# Stepwise swaps in a minibinder against a nuclear transport factor 2 family protein

The target was a nuclear transport factor 2 family protein from Micromonospora.

Target sequence: MIDQSTVTAWVRRYERAWRTSGTDQLDGLFTADATYRMTPFEQPSHGLDALRVRWDAERAGPDEEFTMDFDVVAVDDPRAVVRLEVRYGPPDPQHFRDLWILDFAPDGRCRAFEEWPFRSERPTPHQAP

Starting minibinder: GLTRKELARYVARLIKRDFFLALELYRDFGYLFSEEDRARIQRKFRYWAKEYGIDFDESVFNQ

In silico complex, binder last:
């Protein structure tokens, strides 16, 4: 059973995993047969092996500067919607607003992850020398 | 100016957004990066080249 607090904890674990070298923590976050999509138009990746490859390709490195703030917009067990603000630091600051649509297995791991990312289209000239 | 780590991070971030600019920067500055950073960046180039259908000369990785 999922609720506001269990989804919040899951998102915090996701952030911790993203900041940690390697992909070992994915076993605790996703089911073995999970589907994973980082934009709404892509075909989903299936299973943990594909997910590990995708995370390795998406992350810029263990020392990447970013902040991640979020709120859990809705919970309708087993589904949740999370809204995120992600800000990357220098030298090329970027600002994303994301919606995540998450389906959870009974054991609290995510079975389907769907991200709707929106990047700010216009960095200010004074922030990009 | 950018540190070597900052530049490696920037190149890694650019691969998805502007593949050919990232490749030019790697060609020019990749020799400054650690072995670990180079290996990670090379994996990212191969991944996104395949995803985008780009055929590029991997000899740029021989620095």
């Amino acid at each position: 059973m999922i609720d506001q607090s269990t989804v919040t904890a899951w998102v915090r674990r996701y952030e911790r995993a993203w900041r940690t070298s390697g992909t070992d923590q994915l076993d605790g976050l996703f089911t073995a047969d999970a589907t994973y999509r980082m934009t709404p138009f892509e075909q989903p990746s299936h299973g943990l092996d594909a997910l590990r490859v995708r995370w390795d390709a998406e992350r810029a490195g263990p020392d990447e500067e970013f902040t991640m703030d979020f709120d859990v917009v809705a919970v309708d067990d087993p589904r949740a919607v999370v809204r995120l603000e992600v800000r990357y630091g220098p030298p090329d600051p970027q600002h994303f607003r994301d919606l995540w649509i998450l389906d959870f297995a009974p054991d609290g791991r995510c079975r389907a992850f769907e991200e709707w990312p929106f990047r700010s289209e216009r960095p200010t000239p004074h922030q990009a020398p | 100016g950018l540190t070597r780590k900052e530049l490696a991070r920037y190149v890694a971030r650019l691969i998805k957004r502007d593949f050919f600019l990232a490749l030019e920067l790697y060609r020019d500055f990749g020799y400054l990066f650690s072995e670990e950073d180079r290996a990670r960046i090379q994996r990212k180039f191969r991944y996104w080249a395949k995803e985008y259908g780009i055929d590029f000369d991997e000899s740029v990785f021989n620095q």

All structures and binding effects were computed, not measured.

## Step 1: Y10F

Binder Tyr10, in helix 1, lay against target loop residues Pro91 and Asp92. For predicted binding to the target, Y10F was harmful. The variant could not be placed reliably. The hydroxyl may have mattered, although the contacts did not show how.

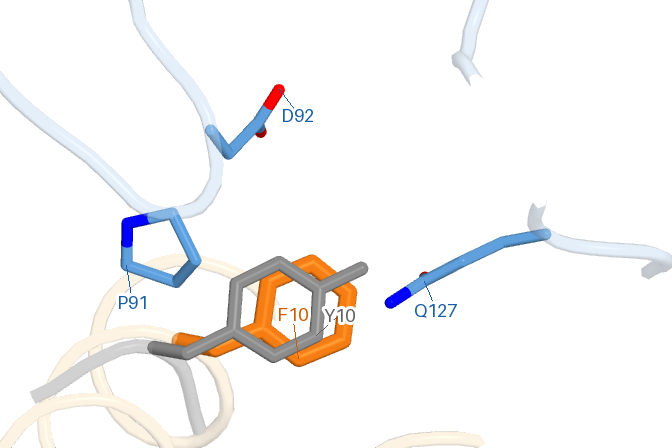
Y10F, with the old side chain in gray, the new one in orange, and target Pro91, Asp92 and Gln127 in blue. Only one of the repeated predictions is pictured each time, with dashes for its possible hydrogen bonds; the text goes by what most predictions agree on, which may be fewer bonds.

## Step 2: K44L

Binder Lys44, in helix 3, touched target Ala57 and hydrogen-bonded to the backbone of Ala57 and Arg59. Introduced into the binder, K44L compromised the predicted affinity. No dependable pose emerged. Leucine's side chain cannot donate hydrogen bonds, which probably explained the loss.

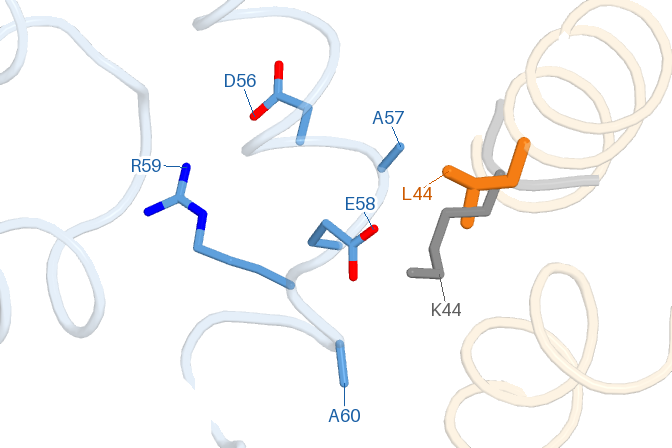
K44L beside target Asp56 through Ala60.

## Step 3: Y47V

Binder Tyr47, in helix 3, covered Val53, Arg54 and Ala57 on a target helix. The binder with Y47V was predicted to underperform the baseline. Its placement was uncertain, but the short, branched valine was probably unable to span that patch.

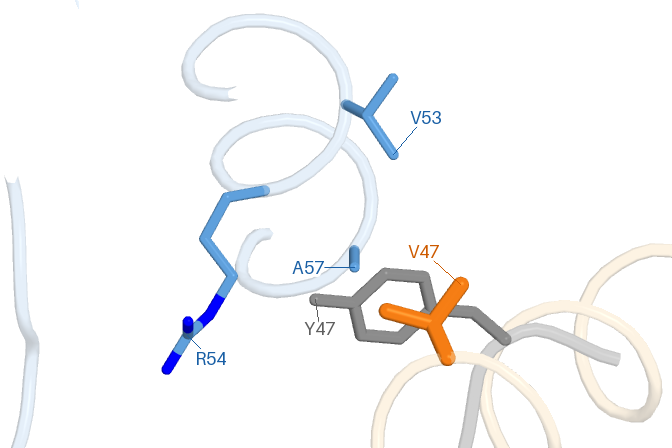
Y47V with target Val53, Arg54 and Ala57.

## Step 4: R40K

Binder Arg40, in helix 3, rested on Gly61 in a target loop. Against the target, R40K made for a worse binder in the model, with no trustworthy pose. Lysine kept the positive charge, suggesting that charge alone was not enough here.

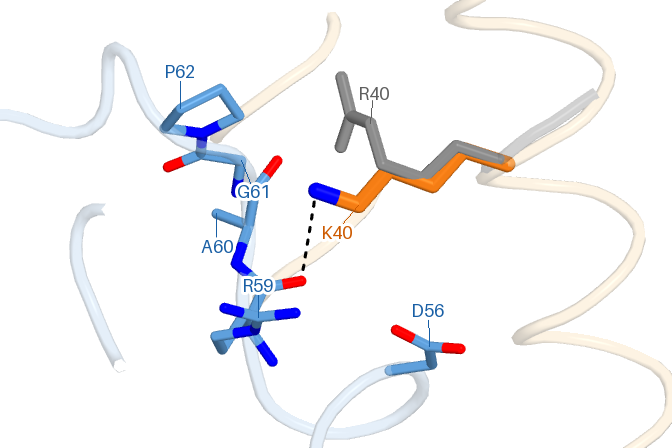
R40K near target Asp56 and Arg59 through Pro62.

## Step 5: K44E

This swap reversed the charge of binder Lys44, a donor to the target backbone at Ala57 and Arg59. For computed binding, K44E was harmful. The pose was unresolved, but a carboxylate would be a poor partner for backbone carbonyls.

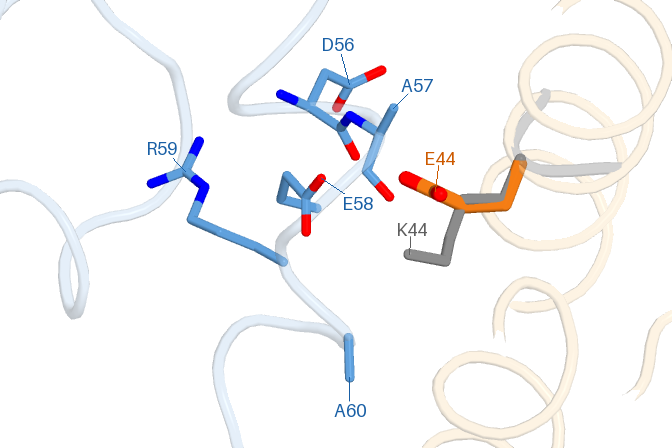
K44E overlaid on the earlier design's pose, with target Asp56 through Ala60.

## Step 6: L2R

Leu2, in the binder's N-terminal loop, leaned on target Pro91. Introducing L2R lowered the expected affinity and left the binding geometry in doubt. The nonpolar proline ring plausibly suited leucine better than a long, charged side chain.

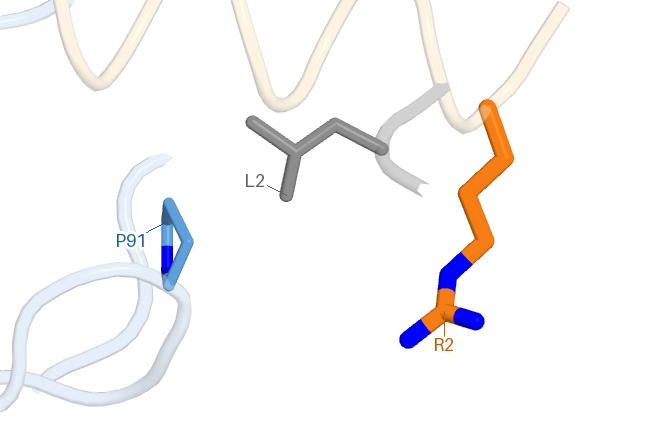
L2R laid onto the earlier design's pose, beside target Pro91.

## Step 7: Y47E

Glutamate replaced binder Tyr47, whose ring lay across target Val53, Arg54 and Ala57. The binder with Y47E fell short of the baseline in predicted binding. No reliable complex was obtained. Any attraction to target Arg54 apparently failed to make up for the lost ring.

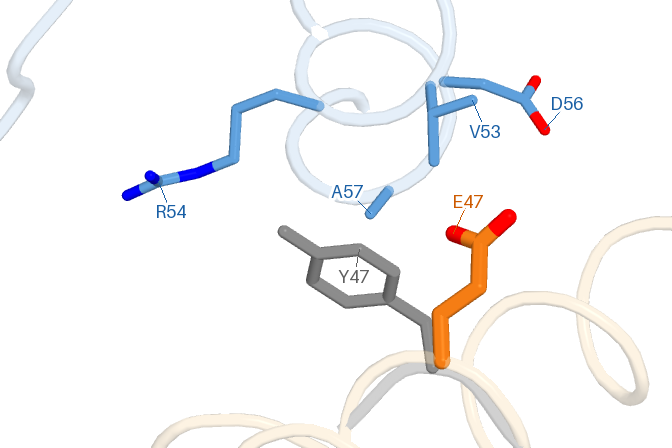
Y47E superimposed on the earlier design's pose, with target Val53, Arg54, Asp56 and Ala57.

## Step 8: R17G

Binder Arg17, in helix 1, formed a salt bridge with target Asp92 and a hydrogen bond with Gln94, while lying near the target's like-charged Arg119. R17G made for a weaker predicted binder, without a settled pose. Losing those bonds, and perhaps some helix stability, likely outweighed any relief from repulsion.

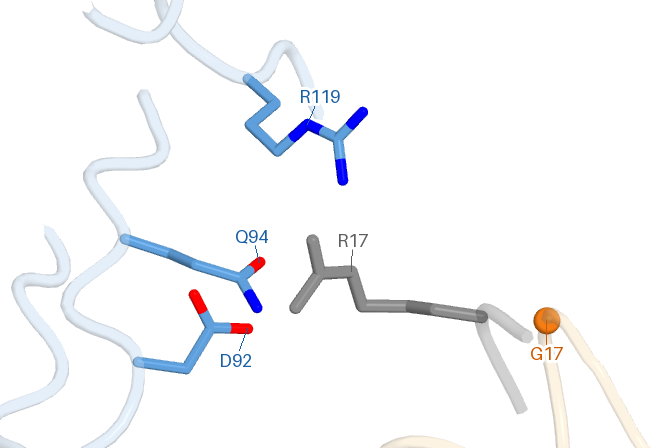
R17G with target Asp92, Gln94 and Arg119.

## Step 9: R40I

Isoleucine replaced binder Arg40 at its contact with target Gly61. For modelled binding, R40I was detrimental. Its contacts could not be established, but a branched hydrocarbon may have been a poor match for the loop's polar backbone.

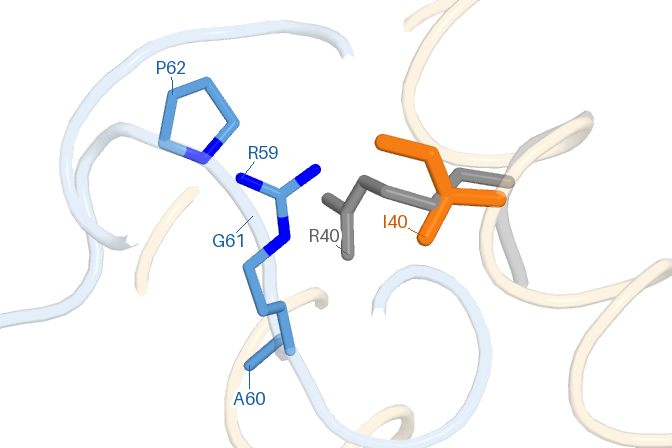
R40I beside target Arg59 through Pro62.

## Step 10: R9L

Binder Arg9, in helix 1, hydrogen-bonded to the target backbone at Asp63 and Pro90. Introduced into the binder, R9L improved the predicted affinity and became part of the baseline.

Leu9 nestled against target Ala60, Asp63 and Glu64. Even acidic residues offer nonpolar carbon atoms, and covering these and the alanine may have been worth more than hydrogen bonds made by a flexible arginine in competition with water.

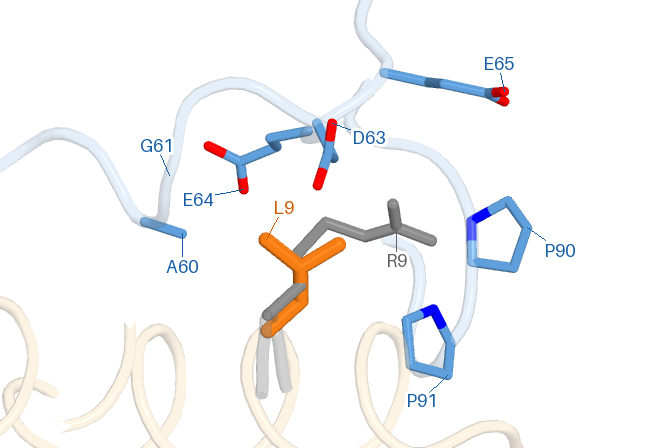
R9L among target Ala60, Asp63, Glu64 and Pro90.

## Step 11: R40F

In the new baseline, binder Arg40 touched target Gly61 and also hydrogen-bonded to the Ala60 backbone. The binder with R40F was computed to underperform that baseline and could not be positioned with confidence. Phenylalanine's inability to hydrogen-bond to the loop was a plausible cause.

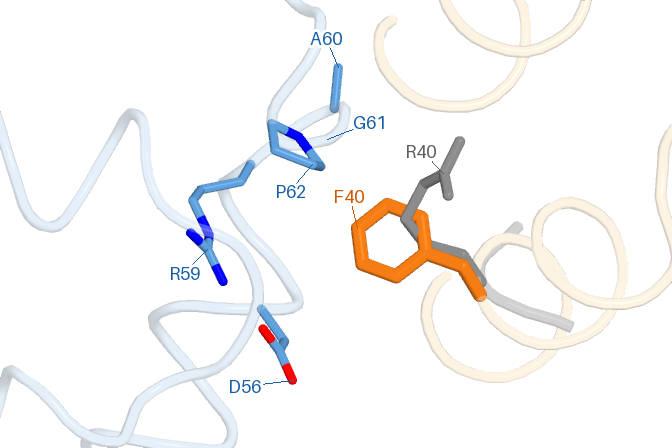
R40F with target Asp56 and Arg59 through Pro62.

## Step 12: E6M

Binder Glu6, in helix 1, only grazed target Pro91. Against the target, E6M made for a poorer predicted binder. Met6 likewise just brushed the proline, while binder Lys44 lost its packing against target Ala57. The local contacts did not explain the decline.

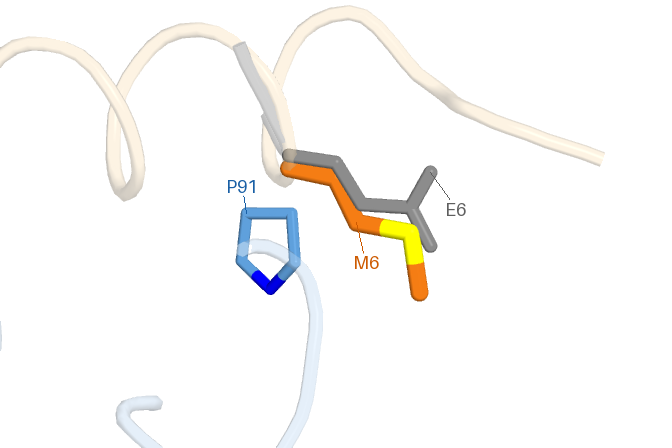
E6M near target Pro91.

## Step 13: R40H

Histidine replaced binder Arg40, which met target Gly61 and the backbone of Ala60. For predicted binding, R40H was strongly beneficial, and it joined R9L in the baseline.

His40 hydrogen-bonded to the target backbone at Asp56 and Arg59 and sat against Ala60. Elsewhere, binder Lys5 gained contact with target Asp63. The compact, polar ring probably combined close fit and hydrogen-bond geometry in a way that arginine, lysine, isoleucine and phenylalanine could not.

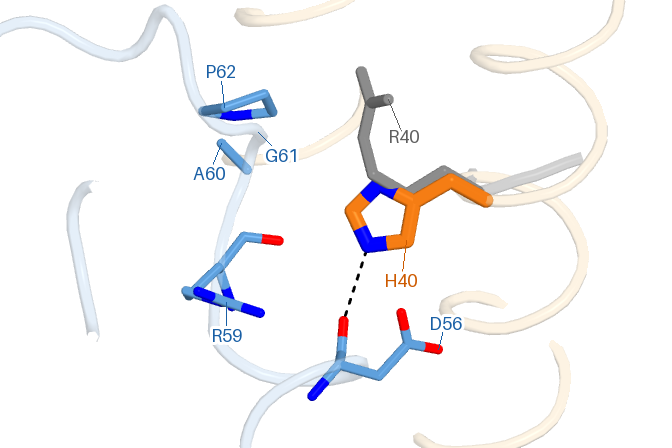
R40H beside target Asp56 and Arg59 through Pro62.

## Step 14: R43E

Binder Arg43, in helix 3, formed a salt bridge with target Asp56. Introducing R43E severely compromised the computed affinity.

Glu43 made no lasting target contact. Binder His40 shifted a backbone hydrogen bond from target Asp56 to Ala60 and lost its packing on Ala60, while binder Arg13 lost its packing on target Glu64. Turning attraction into repulsion seems to have unsettled the wider interface.

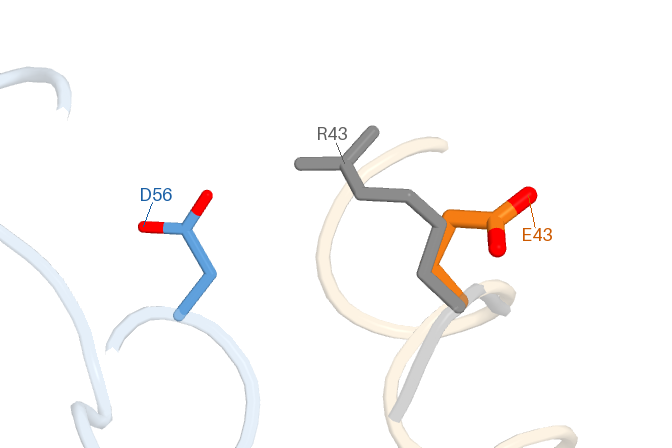
R43E with target Asp56.

## Step 15: E51Y

Binder Glu51, in helix 3, had no persistent partner on the target. The binder with E51Y was predicted to outbind the baseline, and the swap was kept alongside R9L and R40H.

Tyr51 lay against target loop residue Glu42 and hydrogen-bonded to it. The gain probably came from extending the interface, and perhaps from removing a negative charge near that glutamate.

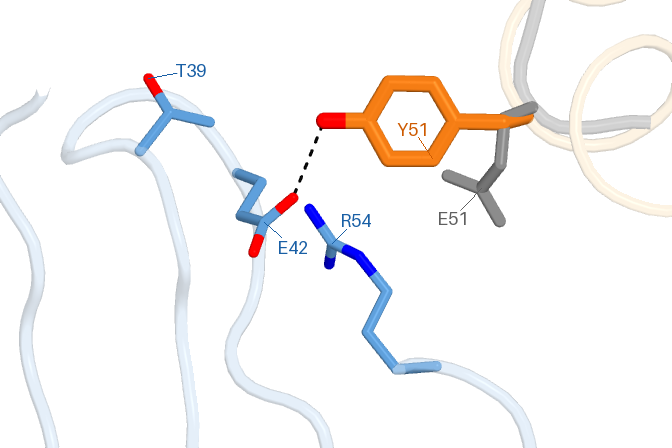
E51Y with target Thr39, Glu42 and Arg54.

## Step 16: W48I

Binder Trp48, in helix 3, covered target Ala57 and Glu58 and hydrogen-bonded to the Ala57 backbone. W48I made for a far worse binder in the prediction.

Ile48 did not engage the target consistently. Binder Lys44 moved a backbone hydrogen bond from target Arg59 to Glu58, and binder Arg17 came near the target's positive Arg122. Isoleucine lacked both the indole's breadth and its NH donor, and either loss could have contributed.

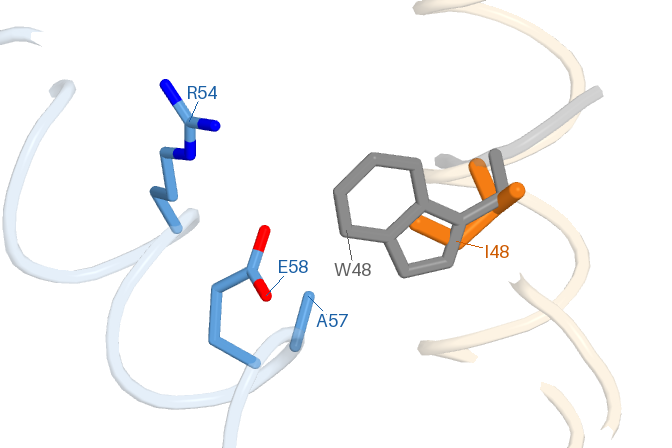
W48I beside target Arg54, Ala57 and Glu58.

## Step 17: Y47F

This swap removed the hydroxyl from binder Tyr47, which spanned target Val53, Arg54 and Ala57. For predicted binding, Y47F was essentially inconsequential, and the baseline kept tyrosine. Phe47 touched the same residues, suggesting that the ring did the work.

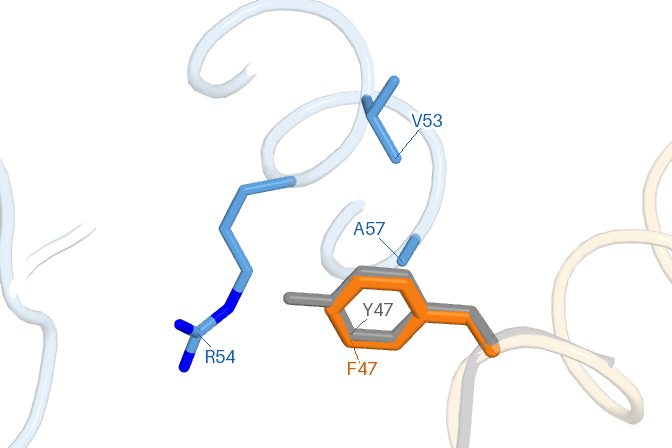
Y47F with target Val53, Arg54 and Ala57.

## Step 18: Y47D

Aspartate replaced binder Tyr47 opposite target Val53, Arg54 and Ala57. Introduced into the binder, Y47D sharply reduced the expected affinity. No credible pose was found. A short, charged side chain probably could not cover this largely nonpolar patch.

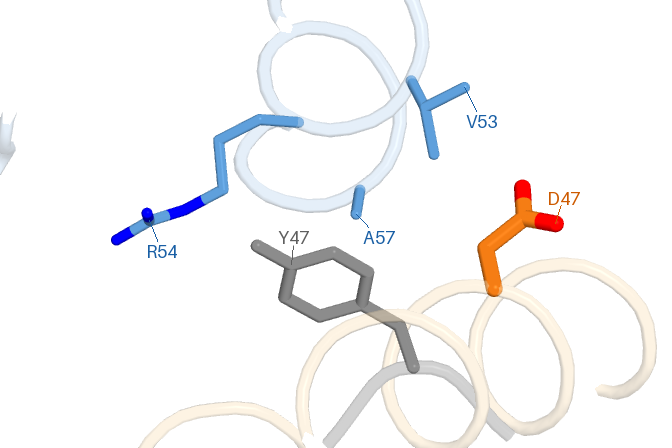
Y47D near target Val53, Arg54 and Ala57.

## The final design

The best design carried R9L, R40H and E51Y. It was predicted to bind far better than the starting design, with a confidently modelled interface.

Final sequence: GLTRKELALYVARLIKRDFFLALELYRDFGYLFSEEDRAHIQRKFRYWAKYYGIDFDESVFNQ

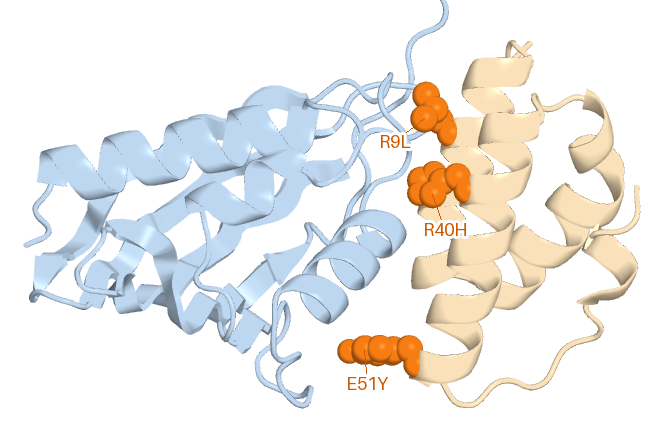
The whole final complex, with the target in pale blue, the binder in pale orange and the side chains that differ from the start as orange spheres.

## What this target wants from a binder

Along binder helix 3, the predictions favored side chains that both fitted against the target's Val53 to Ala60 stretch and hydrogen-bonded to its backbone: histidine at 40, lysine at 44 and tryptophan at 48. They also favored arginine at 43 for target Asp56, an aromatic ring at 47 with or without a hydroxyl, and tyrosine at 51 to reach target Glu42.

On binder helix 1, they favored leucine at 9 against target Ala60 and Glu64, tyrosine at 10 against Pro91 and Asp92, and arginine at 17 for Asp92 and Gln94. Binder Leu2 added nonpolar contact with target Pro91. Binder Lys5, Arg13 and Lys16 formed modelled salt bridges with target Asp63, Glu64 and Glu58, respectively, but were never swapped.

The predictions disfavored acidic residues at binder positions 43, 44 and 47, smaller aliphatic replacements for the rings at 47 and 48, and purely hydrophobic side chains at 40 and 44. Even conservative swaps, such as Y10F and R40K, carried a predicted cost.